Researcher: The site combines β-strands rich in valine with loops carrying aromatic, proline and charged residues. How can a 65-residue minibinder complement that mixture? The target is a DUF1636 domain-containing protein from Cyanophyceae.

Target sequence: MTQSTLFICQSCCLSEDHPEDQPADGATLLQQIQTDHSNQPELHNIHIQPVGCLWDCGRACVVAYSAPRKPTYVFSSIPAASAPTLLQFAQQYTASKTGNIPHEKFPAVLQEVPVVKVPAITHEAIESELE

Starting binder: GNYIRVPLDDGRFVEIRIVNKDPKDFTKTELDLIIAAAKISLRQNPEANKVEVEFKGYEFELVFE

Modeller: All structures and outcomes here are predictions, not measurements. The binder presents its first helix and third strand to the target. Each mutant is compared with the parent sequence, the best design up to that point.

Researcher: What happens with A37->V, K50->R, E54->Y and F55->V in the binder?

Modeller: Helix residue A37 rests against target V74 and V116. On the strand, K50 has no steady partner, E54 pairs backbones with target K117 and touches P119, and F55 covers target V115 and V116. The mutant is computed to be strongly unfavorable, with no reliable binding geometry. Crowding at 37 or loss of the aromatic ring could contribute, but the effects cannot be separated.

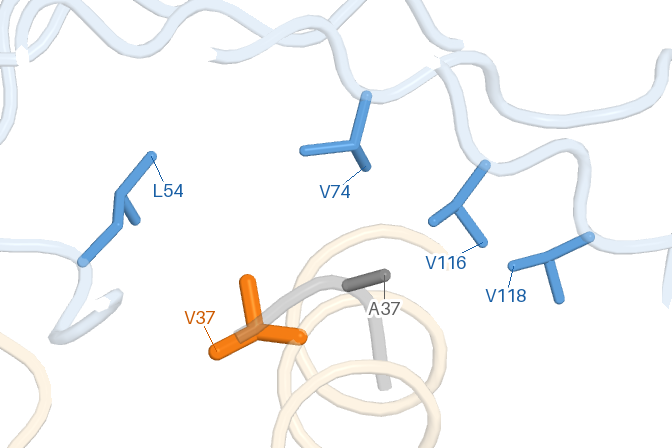
A37->V near target L54, V74, V116 and V118, with the old side chain gray, the new one orange and target residues blue. Only one of the repeated predictions is pictured each time, with dashes for its possible hydrogen bonds; the discussion ignores those that don't recur across predictions.

Researcher: And L33->M alone?

Modeller: This helix leucine meets target W55, V74, S76 and V116. Predicted stability is essentially unchanged, so the parent stays. Methionine gives up W55 but reaches F75, P114 and V115, while binder I40 loses target A64. One flexible hydrophobe apparently substitutes for another.

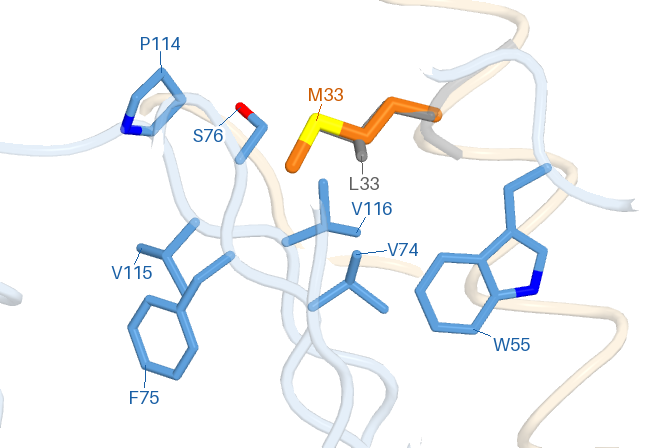
L33->M with target W55, V74, F75, S76, P114, V115 and V116.

Researcher: What about Q44->I?

Modeller: Q44, further along the helix, only grazes target T5, F7, S66 and P68. The substitution is predicted to destabilize the complex. Isoleucine engages F7 and binder V53 gains target V116, but binder I40 loses T72 and E54 loses P119. Those losses may outweigh the gains.

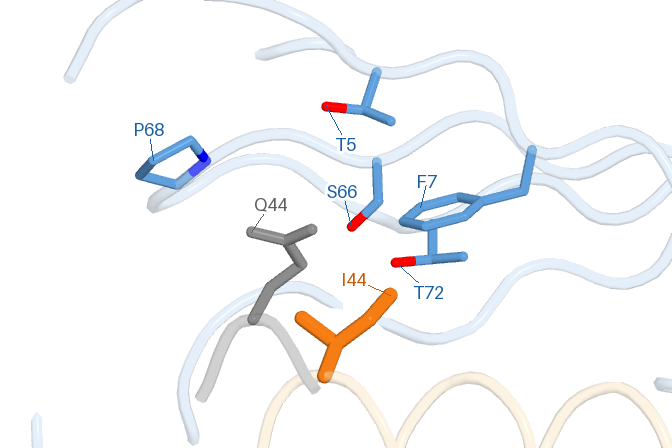
Q44->I with target T5, F7, S66, P68 and T72.

Researcher: Does K39->R matter?

Modeller: K39 is on the helix, without a consistent target contact. The change is computed to be neutral. Arginine keeps the charge and finds no partner either.

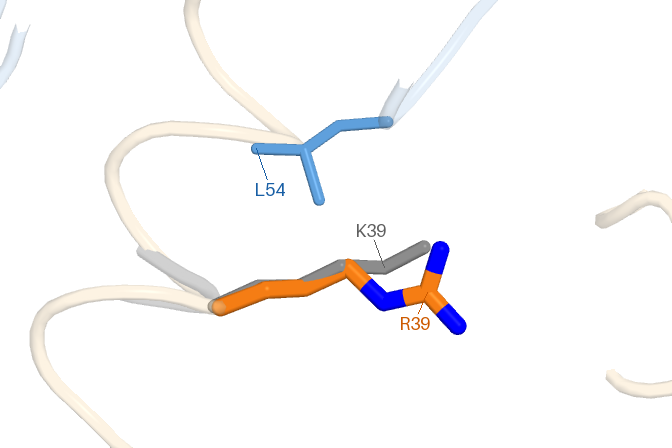
K39->R near target L54.

Researcher: How about L33->V, S41->Q, Q44->V and V51->E?

Modeller: L33 and Q44 sit as before, helix residue S41 contacts target V118, and strand residue V51 brushes it. Together they are predicted to destabilize the complex greatly. The binder shifts, and V33 keeps only target S76 and V116. Q41 still meets V118, while V44 and E51 make glancing contacts. Binder I40 loses T72, and E54 loses packing with K117 and P119. Valine may be too short at 33, though it is not tested alone.

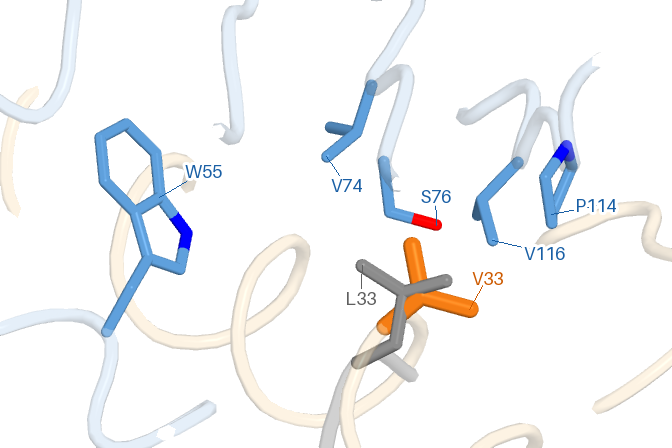
L33->V with target W55, V74, S76, P114 and V116.

Researcher: Take T29->W, I40->T, S41->Y and F55->L.

Modeller: T29 has no regular partner, whereas I40 nestles among target F7, L54, A64 and T72. S41 meets target V118, and F55 meets V115 and V116. This set is computed to be highly unfavorable, and the binder has no dependable placement. Threonine would put a hydroxyl among mostly nonpolar neighbors and tyrosine may crowd V118, but neither can be singled out.

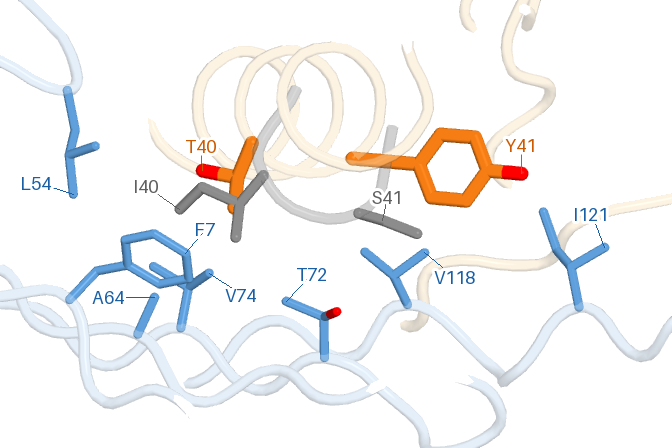
I40->T and S41->Y overlaid on the parent's pose, near target F7, L54, A64, T72 and V118.

Researcher: What of L33->M with A37->M, A38->V and F55->Y?

Modeller: L33 and A37 share target V74 and V116, A38 skims target V118, and F55 lies against V115 and V116. The mutant is predicted to destabilize the complex severely, leaving its arrangement uncertain. Since L33->M is tolerated alone, the other substitutions or their combination probably matter, perhaps by overfilling the space between helix and target.

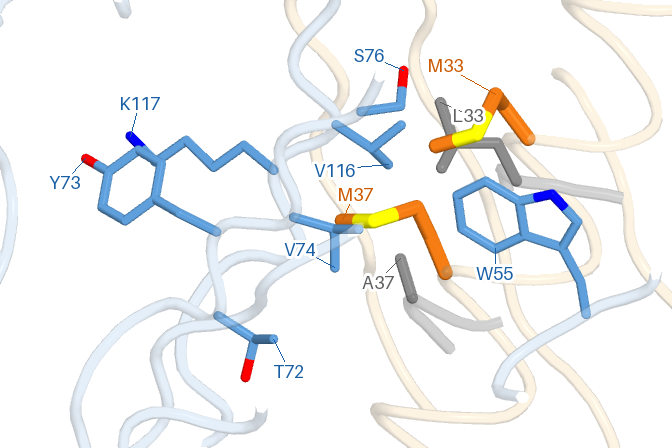
L33->M and A37->M overlaid on the parent's pose, near target W55, V74, S76 and V116.

Researcher: What does reversing a charge with D32->R do?

Modeller: Helix residue D32 leans on target W55. The predicted effect is negligible. Arginine trades that contact for a salt bridge with target D56, which may gain little if exposed to water. The starting design remains the parent.

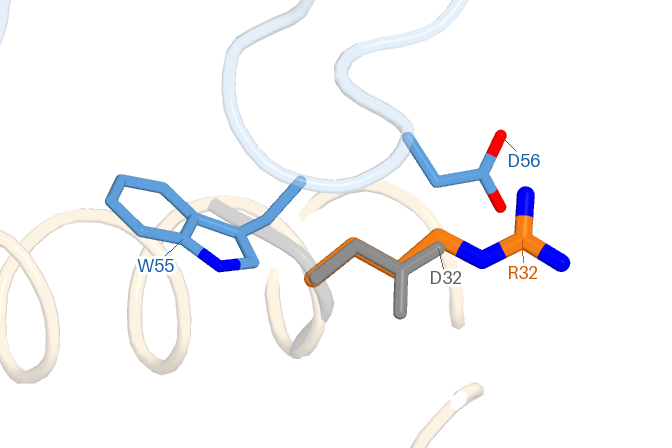
D32->R with target W55 and D56.

Researcher: And T29->R, A36->L, K39->R and Q44->I together?

Modeller: All lie on the helix. T29 and K39 lack steady partners, A36 touches target L54 and W55, and Q44 grazes the patch around target F7. The combination is computed to be favorable and becomes the parent sequence. L36 keeps alanine's partners, plausibly covering them more fully, and I44 now meets target F7, S66, A67 and P68. Neither arginine has a steady contact. Alone, Q44->I is unfavorable and K39->R neutral, so the gain seems to depend on position 29, position 36 or cooperation among the substitutions.

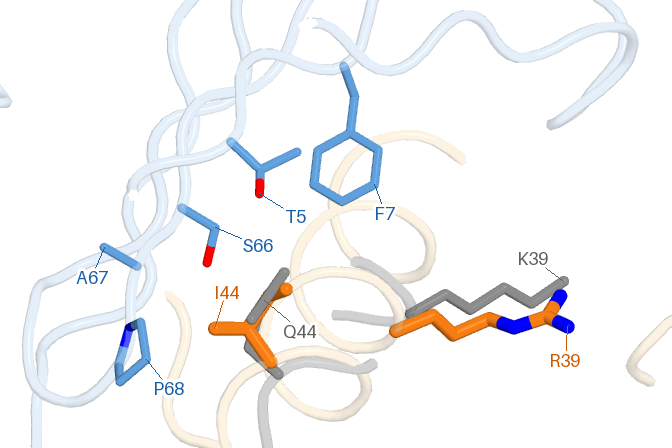
Q44->I and K39->R with target T5, F7, S66, A67 and P68.

Researcher: On that parent, what does L33->Q do?

Modeller: L33 now sits against target V62, V74, S76 and V116. Its replacement is computed to be very unfavorable. The binder moves and glutamine contacts only target P114, while binder I40 loses A64 and T72, and I44 loses A67. A polar amide probably cannot pay for shedding its water among valines.

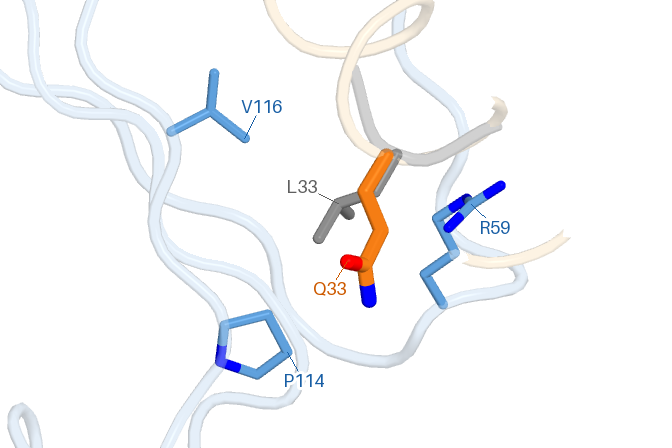
L33->Q near target R59, P114 and V116, with the old binder overlaid on the new pose.

Researcher: What about A38->D?

Modeller: A38 makes only slight contact with target V118. A large destabilization of the complex is predicted, with no trustworthy docking position. So small a contact does not explain this. Aspartate might weaken the helix or bury a charge against the binder's own core.

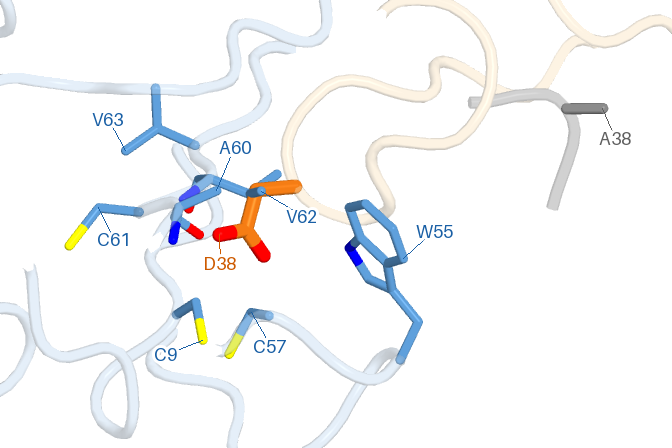
A38->D overlaid on the parent's pose, with target residues including W55, C57, A60 and V62.

Researcher: Consider R29->F, L36->E, I40->F and I44->F.

Modeller: R29 has no steady partner, and L36 covers target L54 and W55. I40 meets target F7, A64 and T72, and I44 meets F7, S66, A67 and P68. The mutant is computed to be unfavorable. F29 gains target W55 and R59, but E36 loses L54, F40 loses T72 and F44 loses F7. The rings may fit less well than isoleucine, or the acid may suit its nonpolar surroundings poorly.

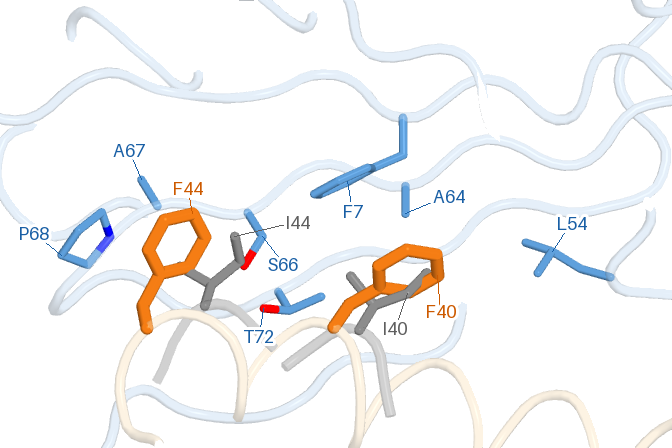
I40->F and I44->F with target F7, A64, S66, A67, P68 and T72.

Researcher: And L33->K?

Modeller: This replaces the leucine lying against target V62, V74, S76 and V116. It is predicted to destabilize the complex. The binder adopts a different orientation, with lysine just brushing target S76, S77 and P114. Like glutamine, it leaves the valines, suggesting that this patch needs a nonpolar partner.

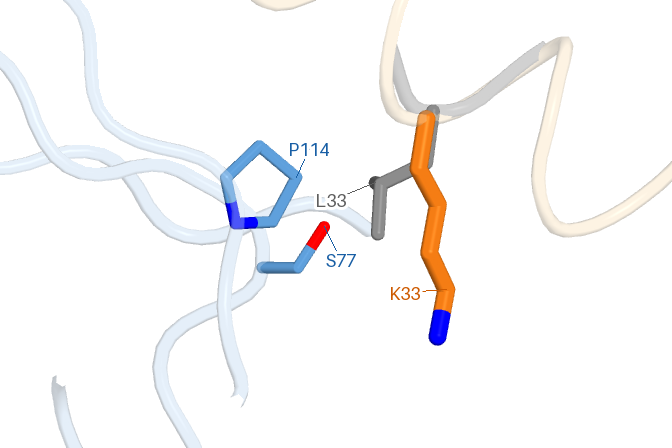
L33->K near target S77 and P114, with the old binder overlaid on the new pose.

Researcher: How do R43->A, N45->S, E54->M and F55->D fare?

Modeller: Helix residue R43 touches target F7. Loop residue N45 hydrogen-bonds to the backbone of target A67 and R69 and contacts P68. E54 pairs with target K117, and F55 rests on V116. The set is computed to be strongly unfavorable, and no binding mode is clear. Serine may fall short of the target loop, and aspartate would put charge beside a valine, but the cause is unresolved.

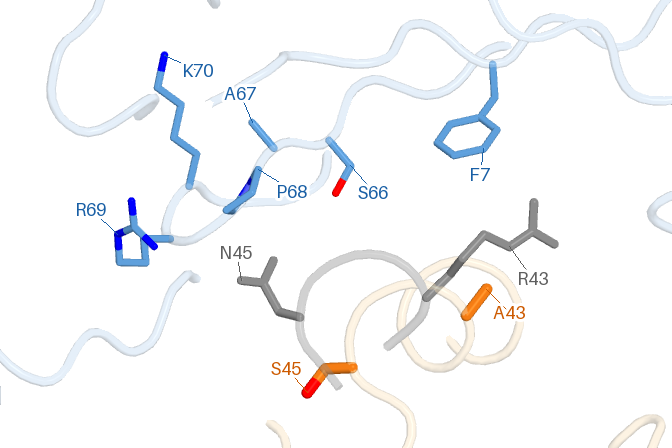
N45->S and R43->A overlaid on the parent's pose, near target F7, A67, P68 and R69.

Researcher: What about R43->F by itself?

Modeller: The arginine lies against target F7. The prediction is that this change destabilizes the complex. Phenylalanine also meets F7, but the binder shifts. Its I40 exchanges target F7 and T72 for V74, I44 loses A67, and V53 gains V116. The new ring may displace the isoleucines from a better fit.

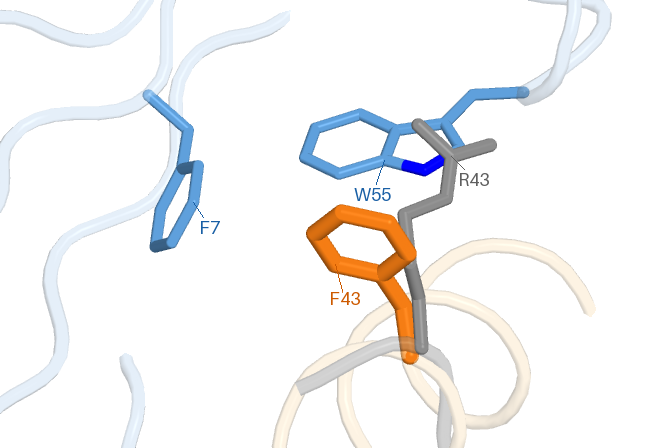
R43->F near target F7 and W55, with the old binder overlaid on the new pose.

Researcher: And E47->R?

Modeller: E47 is in the loop after the helix, with no lasting target contact. This substitution is predicted to stabilize the complex and is carried forward. Arginine reaches target I121, although binder I40 loses A64 and R43 loses F7. Its long side chain may extend the packing, and positive charge may suit the target's acidic tail, though no salt bridge appears.

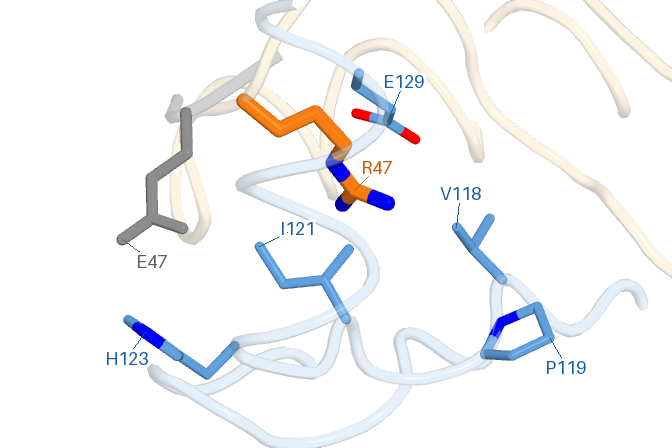
E47->R with target V118, P119, I121, H123 and E129.

Researcher: Which design is best overall?

Modeller: The one with T29->R, A36->L, K39->R, Q44->I and E47->R. It is computed to be favorable relative to the start, with a confidently predicted interface in which binder R29 also hydrogen-bonds to the backbone of target C57.

Final binder: GNYIRVPLDDGRFVEIRIVNKDPKDFTKRELDLIILAARISLRINPRANKVEVEFKGYEFELVFE

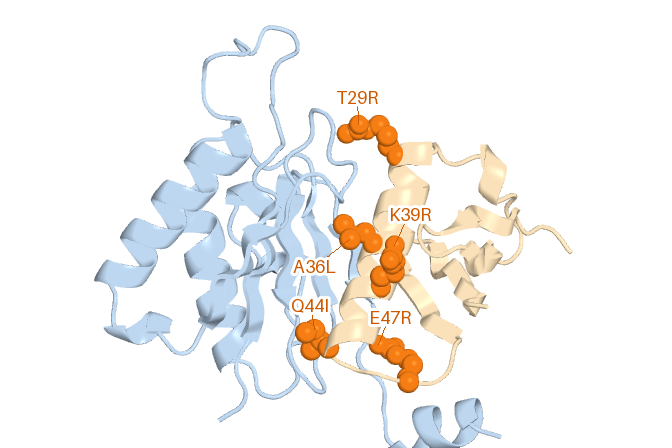
The final complex, with the target pale blue, the binder pale orange and side chains that differ from the start as orange spheres.

Researcher: So what does this target want from a binder?

Modeller: The predictions favor a hydrophobic helix face beside a paired strand. Binder position 33 needs a nonpolar residue such as leucine or methionine against the target's valines. The best design places L36 on target W55, and I40 and I44 around target F7, although I44 is favored only in combination. Small A37 and S41 and aromatic F55 appear worth keeping, on evidence from combined substitutions only.

Binder E54 supplies backbone pairing with target K117, V53 covers V118, N45 hydrogen-bonds to the target loop, and arginine at 47 reaches I121. The predictions disfavor glutamine or lysine at 33, aspartate at 38 and phenylalanine at 43, while arginine at 32 or 39 alone makes little difference.